# Fitting an antibody to a HicA family toxin

This site poses a mixed chemical problem: an antibody must cover exposed hydrophobic side chains while accommodating nearby arginines and a polar tail that ends in aspartate. The target is a type II toxin-antitoxin system HicA family toxin from Hyellaceae. All structures and outcomes here are computed, and none comes from a binding experiment.

Target sequence: MKNRILKSRLSKAGFIRLPRRGKGSHSIWRHPRYLISIIHSGKNNSDAKSYQLKKIQLLLNQINHHD

Starting antibody Fv: VH: QVQLQQSGAELVRPGTSVKVSCKASGYTSNLITIQWIKQRPGQGLEWIGVIALASGDTDYNANFKGKATLTADKSSSIVYMQLSSLTSDDSAVYFCARYKSGPPYGLAYWGQGTTLTVSS VL: DVVMTQTPLSLPVSLGDQASISCSSSQSVVNDNGDTRLHWYLQKPGQSPKLLIYKVSNRYSGVPDRFSGSGSGTYFTLKISRVEAEDLGVYFCSQDLQVPITFGGGTKLEIK

Co-folded model of the target and the binder:
Amino acid sequence: MKNRILKSRLSKAGFIRLPRRGKGSHSIWRHPRYLISIIHSGKNNSDAKSYQLKKIQLLLNQINHHD
Amino acid sequence: QVQLQQSGAELVRPGTSVKVSCKASGYTSNLITIQWIKQRPGQGLEWIGVIALASGDTDYNANFKGKATLTADKSSSIVYMQLSSLTSDDSAVYFCARYKSGPPYGLAYWGQGTTLTVSS
Amino acid sequence: DVVMTQTPLSLPVSLGDQASISCSSSQSVVNDNGDTRLHWYLQKPGQSPKLLIYKVSNRYSGVPDRFSGSGSGTYFTLKISRVEAEDLGVYFCSQDLQVPITFGGGTKLEIK
């Protein structure tokens, strides 16, 4: 899965990218309603790292969990 | 079933502080946040802030920074809101609320409200 | 902050009437993916607010189909096709696209 697609899934779930403060390919994503932060690394056209894909998918599953 | 049970009404003097509670139950998610909303008669609804039950992380409406402090006891599933330096403007009903699971919803679960009266 | 403006403040009706409530936002409440984070709540006398409509037009569970929401951008409408006694109370629109979450001033639906 390309990082561009993974970032789009974060945005669709309600995460917003925080303003960049520094350098590098890292971006910080915050869900304002659930108070979750994710640090993402990788360029849009690169494949997502396996550990990031698994981490983000787990969080998305938790957000969608029915009570 | 999901429930938010709030503490009882408070009658307090100006210049004091008060602490009110919201107990969450009936949930299975680890991602519970509790929103706090103020309702004064004739002034509608005003968002105070949010606290994550598990981590205690918070975010506040700038209008309530210094007025409201949110804390959590994750072992009991209770969140607290302390209001300081009370004035008559703080007299209101205070609600806790939370989102139902799934990102498309608004605030689906609300506590019954806690009435605060600040009287000289 | 996103300012939410409701009209009218009071809406007297007879049972069976149609009712229409307007809500405007001071800026767009549409996210980058085209989702519009505009919701409607009903607060009956002595009760907490209850979610009625989410994301402009979607009825929450148990909400009768006489309630409908519409709108786009910065202007939104809640309609009740035939008012029943259980519909009386104060209606609030709200945006939660960005914090602080903000609410309209409310519209009291009441009997003439």

H: and L: mark the antibody's heavy and light chains, each numbered sequentially. Target residues have no prefix.

## 1. H:G26A/L31G/S101I

H:Gly26 has no steady contact, H:Leu31 rests against Tyr34, Ile36, Gln62 and Ile63, and H:Ser101 hydrogen-bonds to His65 and Asp67. Predicted affinity falls sharply, and no reliable pose emerges. Removing the leucine's broad hydrophobic contact is a plausible cause, though the other changes may contribute.

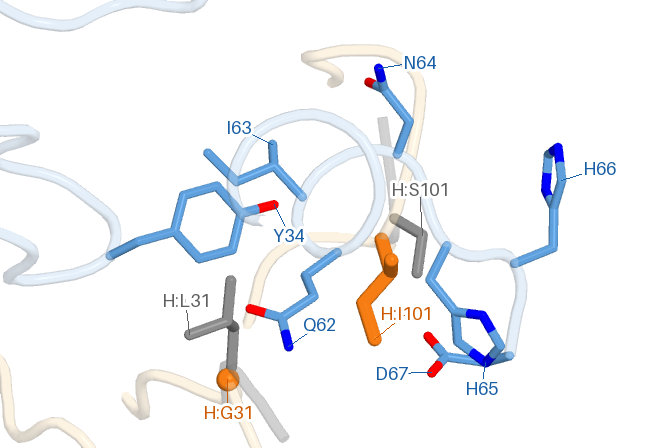
H:S101I and H:L31G overlaid on the earlier pose near Tyr34, Ile63 and Asp67, with old side chains gray, new ones orange and target residues blue. The close-ups each come from a single predicted structure, whose polar contacts are dashed; the text follows the consensus of the predictions, so the two can differ.

## 2. H:S101F/Y105E and L:V99T

H:Ser101 bonds to the tail, H:Tyr105 has no steady partner, and L:Val99 grazes Pro32. Predicted affinity rises, making this the best design so far. H:Phe101 lies against Tyr34, Ile63 and Asp67, and its backbone hydrogen-bonds to Asp67. The other changes add no contacts, so the ring covering hydrophobic surface is the likeliest explanation.

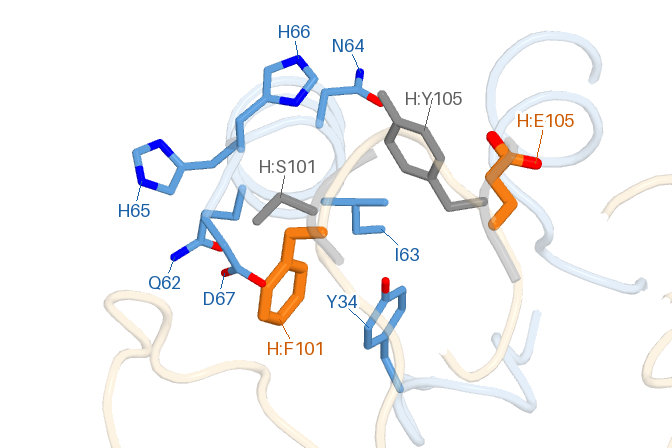
H:S101F and H:Y105E, shown with Tyr34, Ile63 and Asp67.

## 3. L:N33Y/D35I

In CDR-L1, L:Asn33 sits against Lys12, which L:Asp35 only brushes. The pair is favored by the calculation and carried forward. L:Tyr33 meets helical Ser8 and Ser11, while L:Ile35 finds no lasting partner. A broad ring may cover this helix face better than an amide.

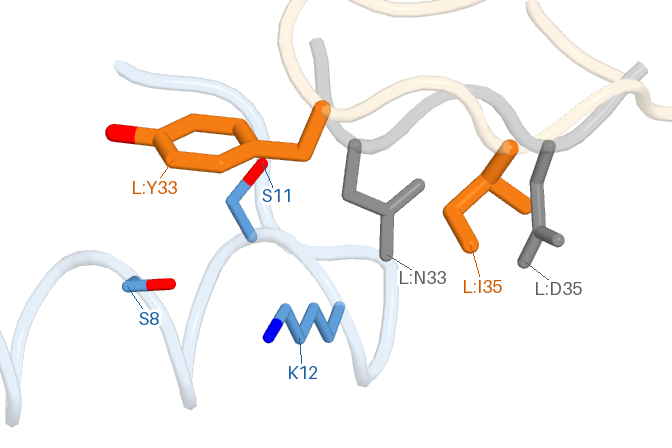
L:N33Y and L:D35I beside Ser8, Ser11 and Lys12.

## 4. H:I51K/R98I/Y99R

H:Ile51 skims Leu35, H:Arg98 forms a salt bridge with Asp67, and H:Tyr99 leans on Arg33 and Tyr34. Predicted affinity is far lower, with no dependable pose. Losing the salt bridge and introducing a positive charge near Arg33 could both hurt.

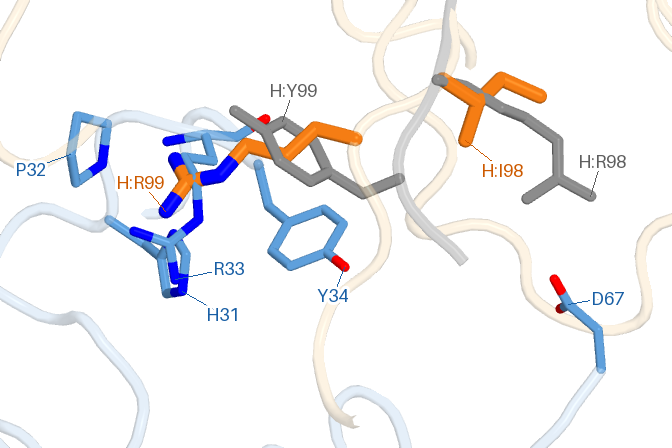
H:Y99R and H:R98I overlaid on the earlier pose near Arg33, Tyr34 and Asp67.

## 5. H:T28S/D57R

H:Thr28 lightly touches His65, as H:Asp57 does Leu35. Predicted affinity is essentially unchanged, so neither change is kept. H:Ser28 hydrogen-bonds to Asp67 through both side chain and backbone, and H:Arg57 settles against Leu35. These contacts do not explain the flat result, although opposing effects could cancel.

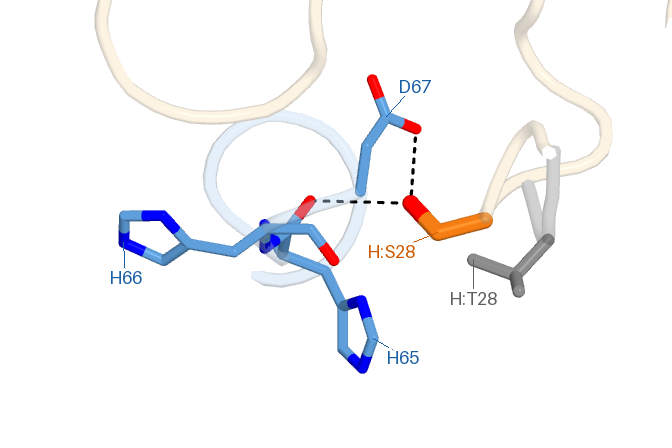
H:T28S beside His65, His66 and Asp67.

## 6. H:Y99L/G102E and L:Y33L

H:Tyr99 contacts Arg33 and Tyr34, H:Gly102 makes a backbone hydrogen bond with Ile63, and L:Tyr33 covers Ser8 and Ser11. This mutant is strongly disfavored by the calculation and has no trustworthy pose. Two aromatic contacts and a glycine are replaced at once, so the cost cannot be apportioned.

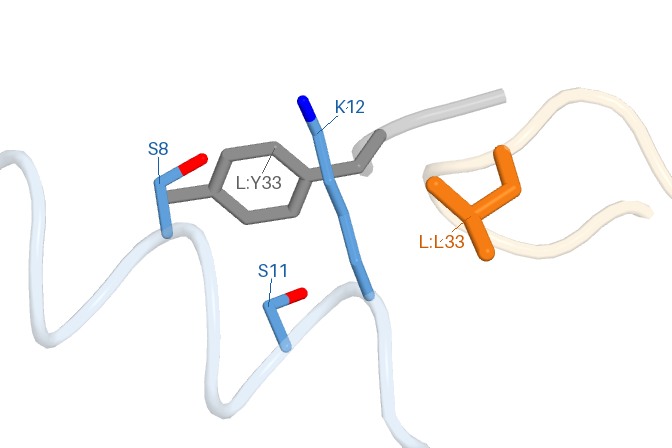
L:Y33L near Ser8, Ser11 and Lys12.

## 7. H:T58Y/P103R and L:N31M

H:Pro103 rests on His66, while H:Thr58 and L:Asn31 just reach Leu35 and Ser11, respectively. Predicted affinity decreases. H:Arg103 leaves His66, and the tyrosine and methionine make only glancing contacts. H:Asp57 gains a salt bridge with Arg30, so the contacts offer no clear explanation.

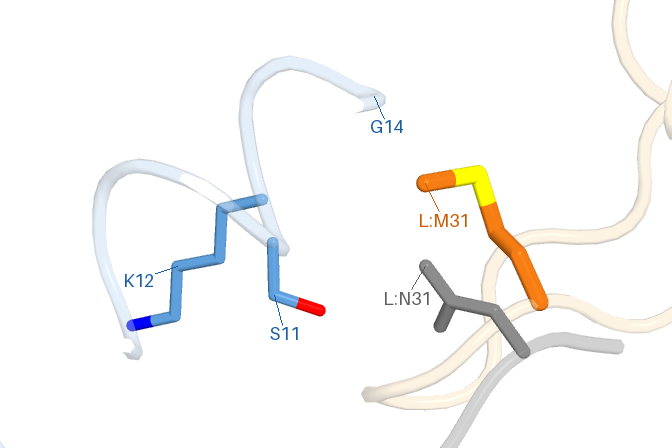
L:N31M near Ser11, Lys12 and Gly14.

## 8. H:T28S/P103S and L:P100T

H:Thr28 brushes His65, H:Pro103 contacts His66, and L:Pro100 has no steady partner. Predicted affinity increases, and this becomes the best design so far. H:Ser28 hydrogen-bonds to Asp67 and the His65 backbone, and L:Thr99 now bonds to the Pro32 backbone.

Neither proline replacement holds the target, but both may let their loops settle differently. The His66 contact evidently can be spared. Since H:T28S also appears in the neutral mutant 5, it cannot take sole credit.

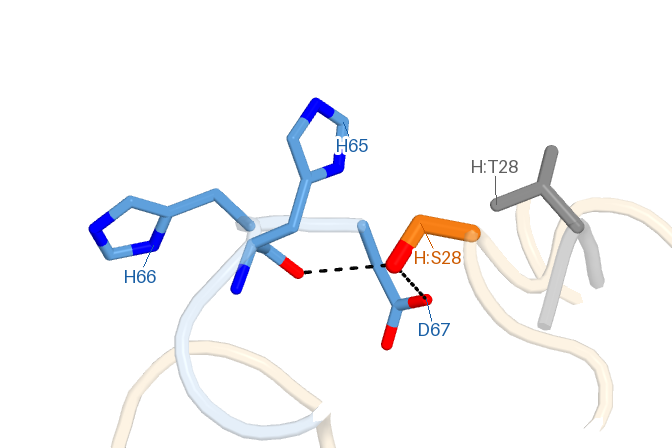
H:T28S against His65, His66 and Asp67.

## 9. H:Y27N/G102S

H:Tyr27 grazes Asp67, and H:Gly102 pairs with the Ile63 backbone. The changes are computed to be unfavorable. H:Asn27 loses contact, and H:Ser102 gives up the backbone bond. H:Phe101 also leaves Ile63, and H:Ser28 loses two hydrogen bonds. Even a small side chain at H:102 may disturb the loop's approach.

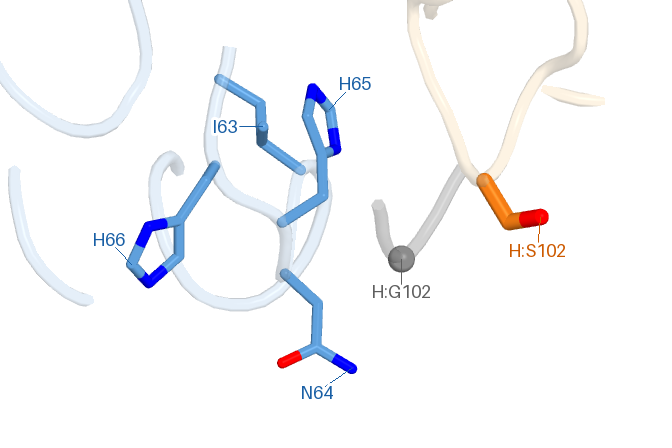
H:G102S near Ile63, Asn64 and His65.

## 10. H:D57R/R98K and L:Q98H

H:Asp57 skims Leu35, H:Arg98 pairs with Asp67, and L:Gln98 brushes Ile16 and Pro32. Predicted affinity is lower. H:Arg57 bonds to Ser37 but approaches the like-charged Arg30, while L:His98 remains peripheral. H:Lys98 keeps the salt bridge, yet H:Ser28 and L:Thr99 lose hydrogen bonds. Charge alone may not preserve the arrangement around the tail.

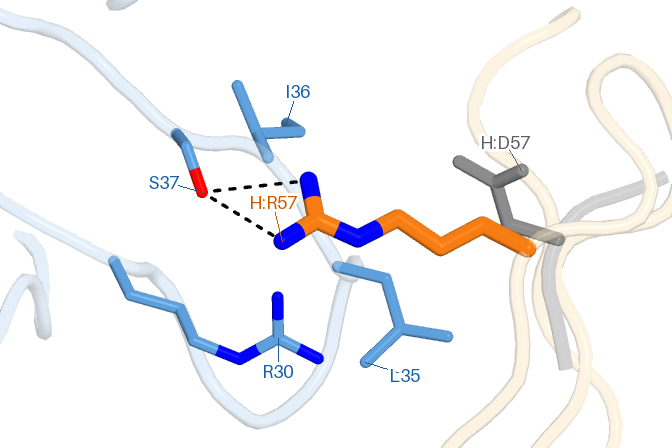
H:D57R among Arg30, Leu35 and Ser37.

## 11. H:Y27F/F101K

H:Tyr27 lightly touches Asp67, and H:Phe101 spans Tyr34, Ile63 and Asp67. Predicted affinity falls steeply. H:Phe27 keeps its faint contact. H:Lys101 reaches Ile63, His65 and Asp67 but misses Tyr34 and forms no salt bridge, and H:Ser28 loses its hydrogen bonds. A flexible, charged chain seems a poor substitute for the ring.

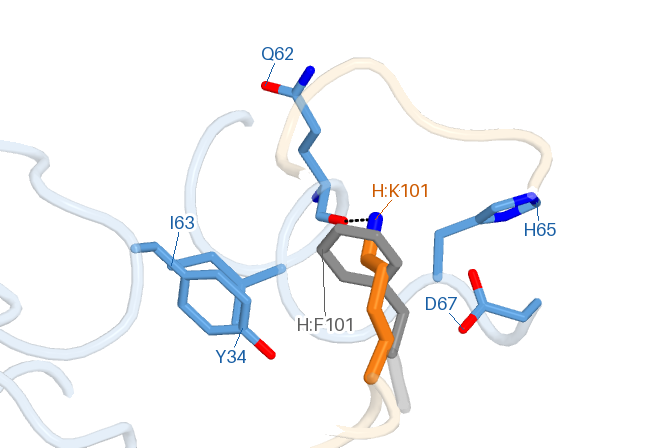
H:F101K with Tyr34, Ile63, His65 and Asp67.

## 12. H:Y27N/R98H and L:Q98V

H:Tyr27 borders Asp67, H:Arg98 forms the salt bridge to it, and L:Gln98 grazes Ile16 and Pro32. The combination is disfavored by the calculation. The pose shifts: L:Val98 gains a hold on Ile16, but H:Asn27 and H:His98 have no steady contacts, and the H:Ser28 bonds disappear. Releasing the tail probably outweighs the hydrophobic gain.

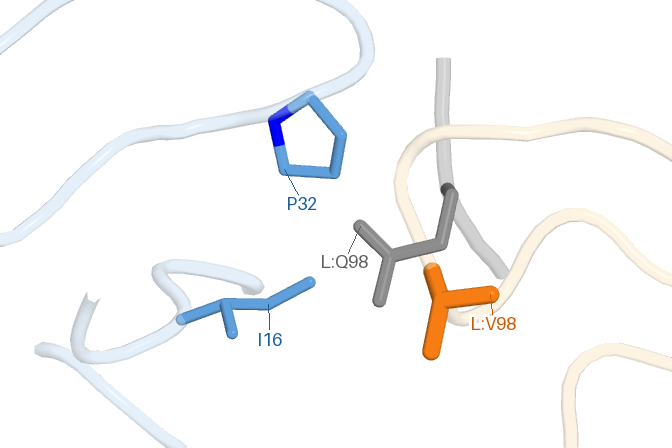
L:Q98V beside Ile16 and Pro32.

## 13. H:S29G/G102T

H:Ser29 just reaches Gln62, while H:Gly102 bonds to the Ile63 backbone. Predicted affinity decreases. H:Gly29 makes no contact, H:Thr102 trades the backbone bond for contact with His66, and H:Ser28 loses its hydrogen bonds. Together with the serine and glutamate mutants, this suggests that H:102 is best left without a side chain.

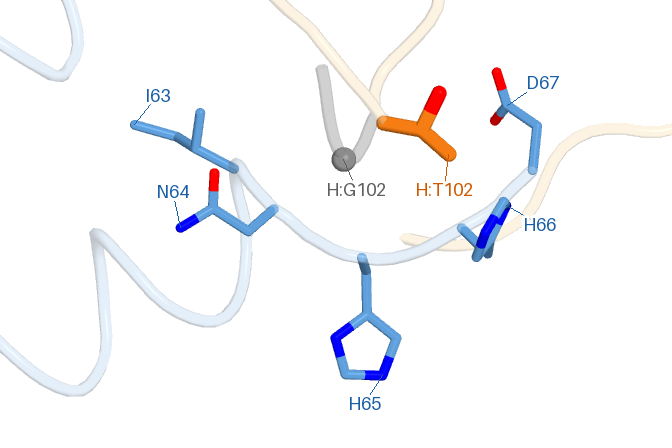
H:G102T near Ile63 and His66.

## 14. H:F101D and L:R37E

H:Phe101 covers Tyr34 and Ile63 and bonds to Asp67, while L:Arg37 lies against Arg33 despite their like charges. Predicted affinity is much lower. L:Glu37 does form a salt bridge with Arg33. However, H:Asp101 abandons the hydrophobic patch and puts negative charge beside Asp67, and the H:Ser28 bonds vanish. Those losses probably overwhelm any benefit from the new pair.

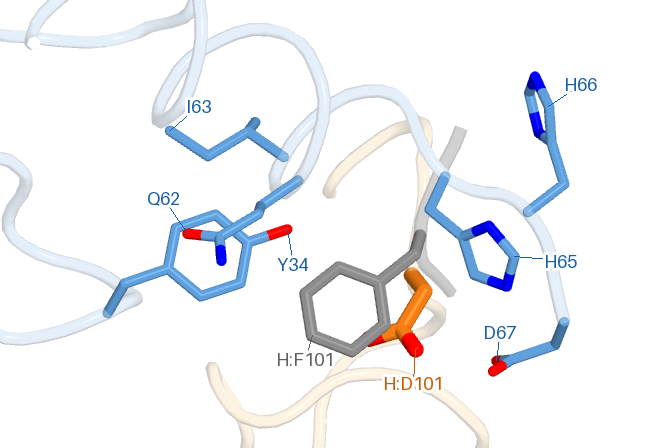
H:F101D with Tyr34, Ile63 and Asp67.

## 15. H:Y27F/R98Y and L:R37N

H:Tyr27 brushes Asp67, H:Arg98 balances that residue's charge, and L:Arg37 rests on Arg33. The changes are computed to be strongly unfavorable. H:Tyr98 offers Asp67 only a neutral hydrogen bond, while H:Phe27 and L:Asn37 lose touch with the target. The missing salt bridge is a likely contributor, as is the lost contact with Arg33.

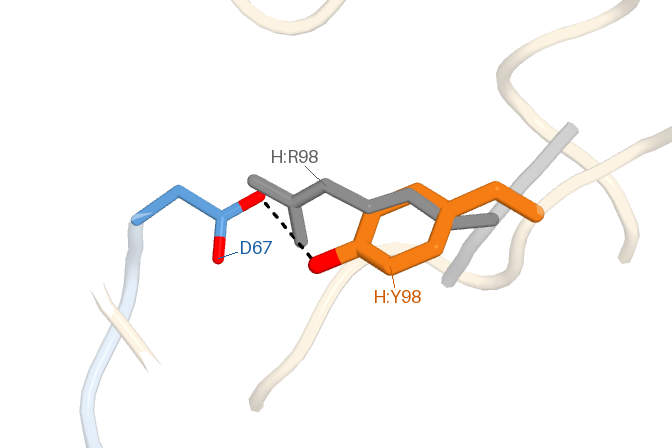
H:R98Y beside Asp67.

## What the target asks of a binder

The best design overall is mutant 8, which carries H:T28S/S101F/P103S/Y105E and L:N33Y/D35I/V99T/P100T. Its predicted affinity is far higher than that of the start, and its interface is modelled with moderate confidence.

Final antibody Fv: VH: QVQLQQSGAELVRPGTSVKVSCKASGYSSNLITIQWIKQRPGQGLEWIGVIALASGDTDYNANFKGKATLTADKSSSIVYMQLSSLTSDDSAVYFCARYKFGSPEGLAYWGQGTTLTVSS VL: DVVMTQTPLSLPVSLGDQASISCSSSQSVVNDYGITRLHWYLQKPGQSPKLLIYKVSNRYSGVPDRFSGSGSGTYFTLKISRVEAEDLGVYFCSQDLQTTITFGGGTKLEIK

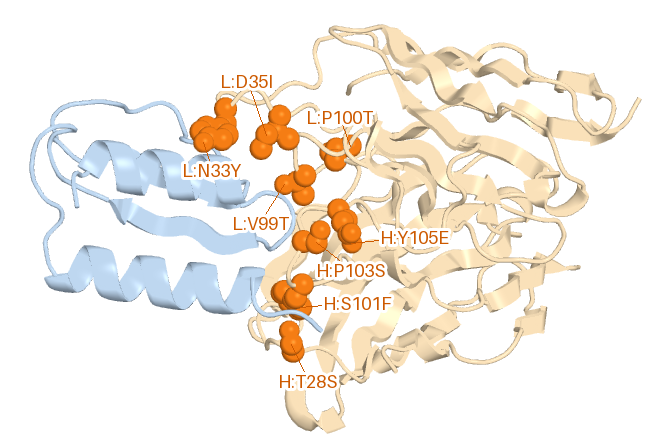
The final complex, with the target pale blue, the antibody pale orange and side chains that differ from the start as orange spheres.

Because changes always come in groups, preferences at single positions remain inferences. At the tail, the predictions favor arginine at H:98 to pair with Asp67, and a small hydroxyl residue at H:28 to bond with His65 and Asp67. Next to it, they favor phenylalanine at H:101 over Tyr34 and Ile63, glycine at H:102 for backbone pairing, and leucine at H:31 against Ile36, Leu59 and Gln62. Tyrosines at H:99 and L:33 cover Arg33 and the Ser11–Lys12 helix face, while threonines at H:33 and L:99 bond to the backbone of Arg33 and Pro32.

The predictions argue against charge at H:101, a side chain at H:102, replacing H:Arg98, and trading the tail's hydrogen bonds for extra contacts at the rim.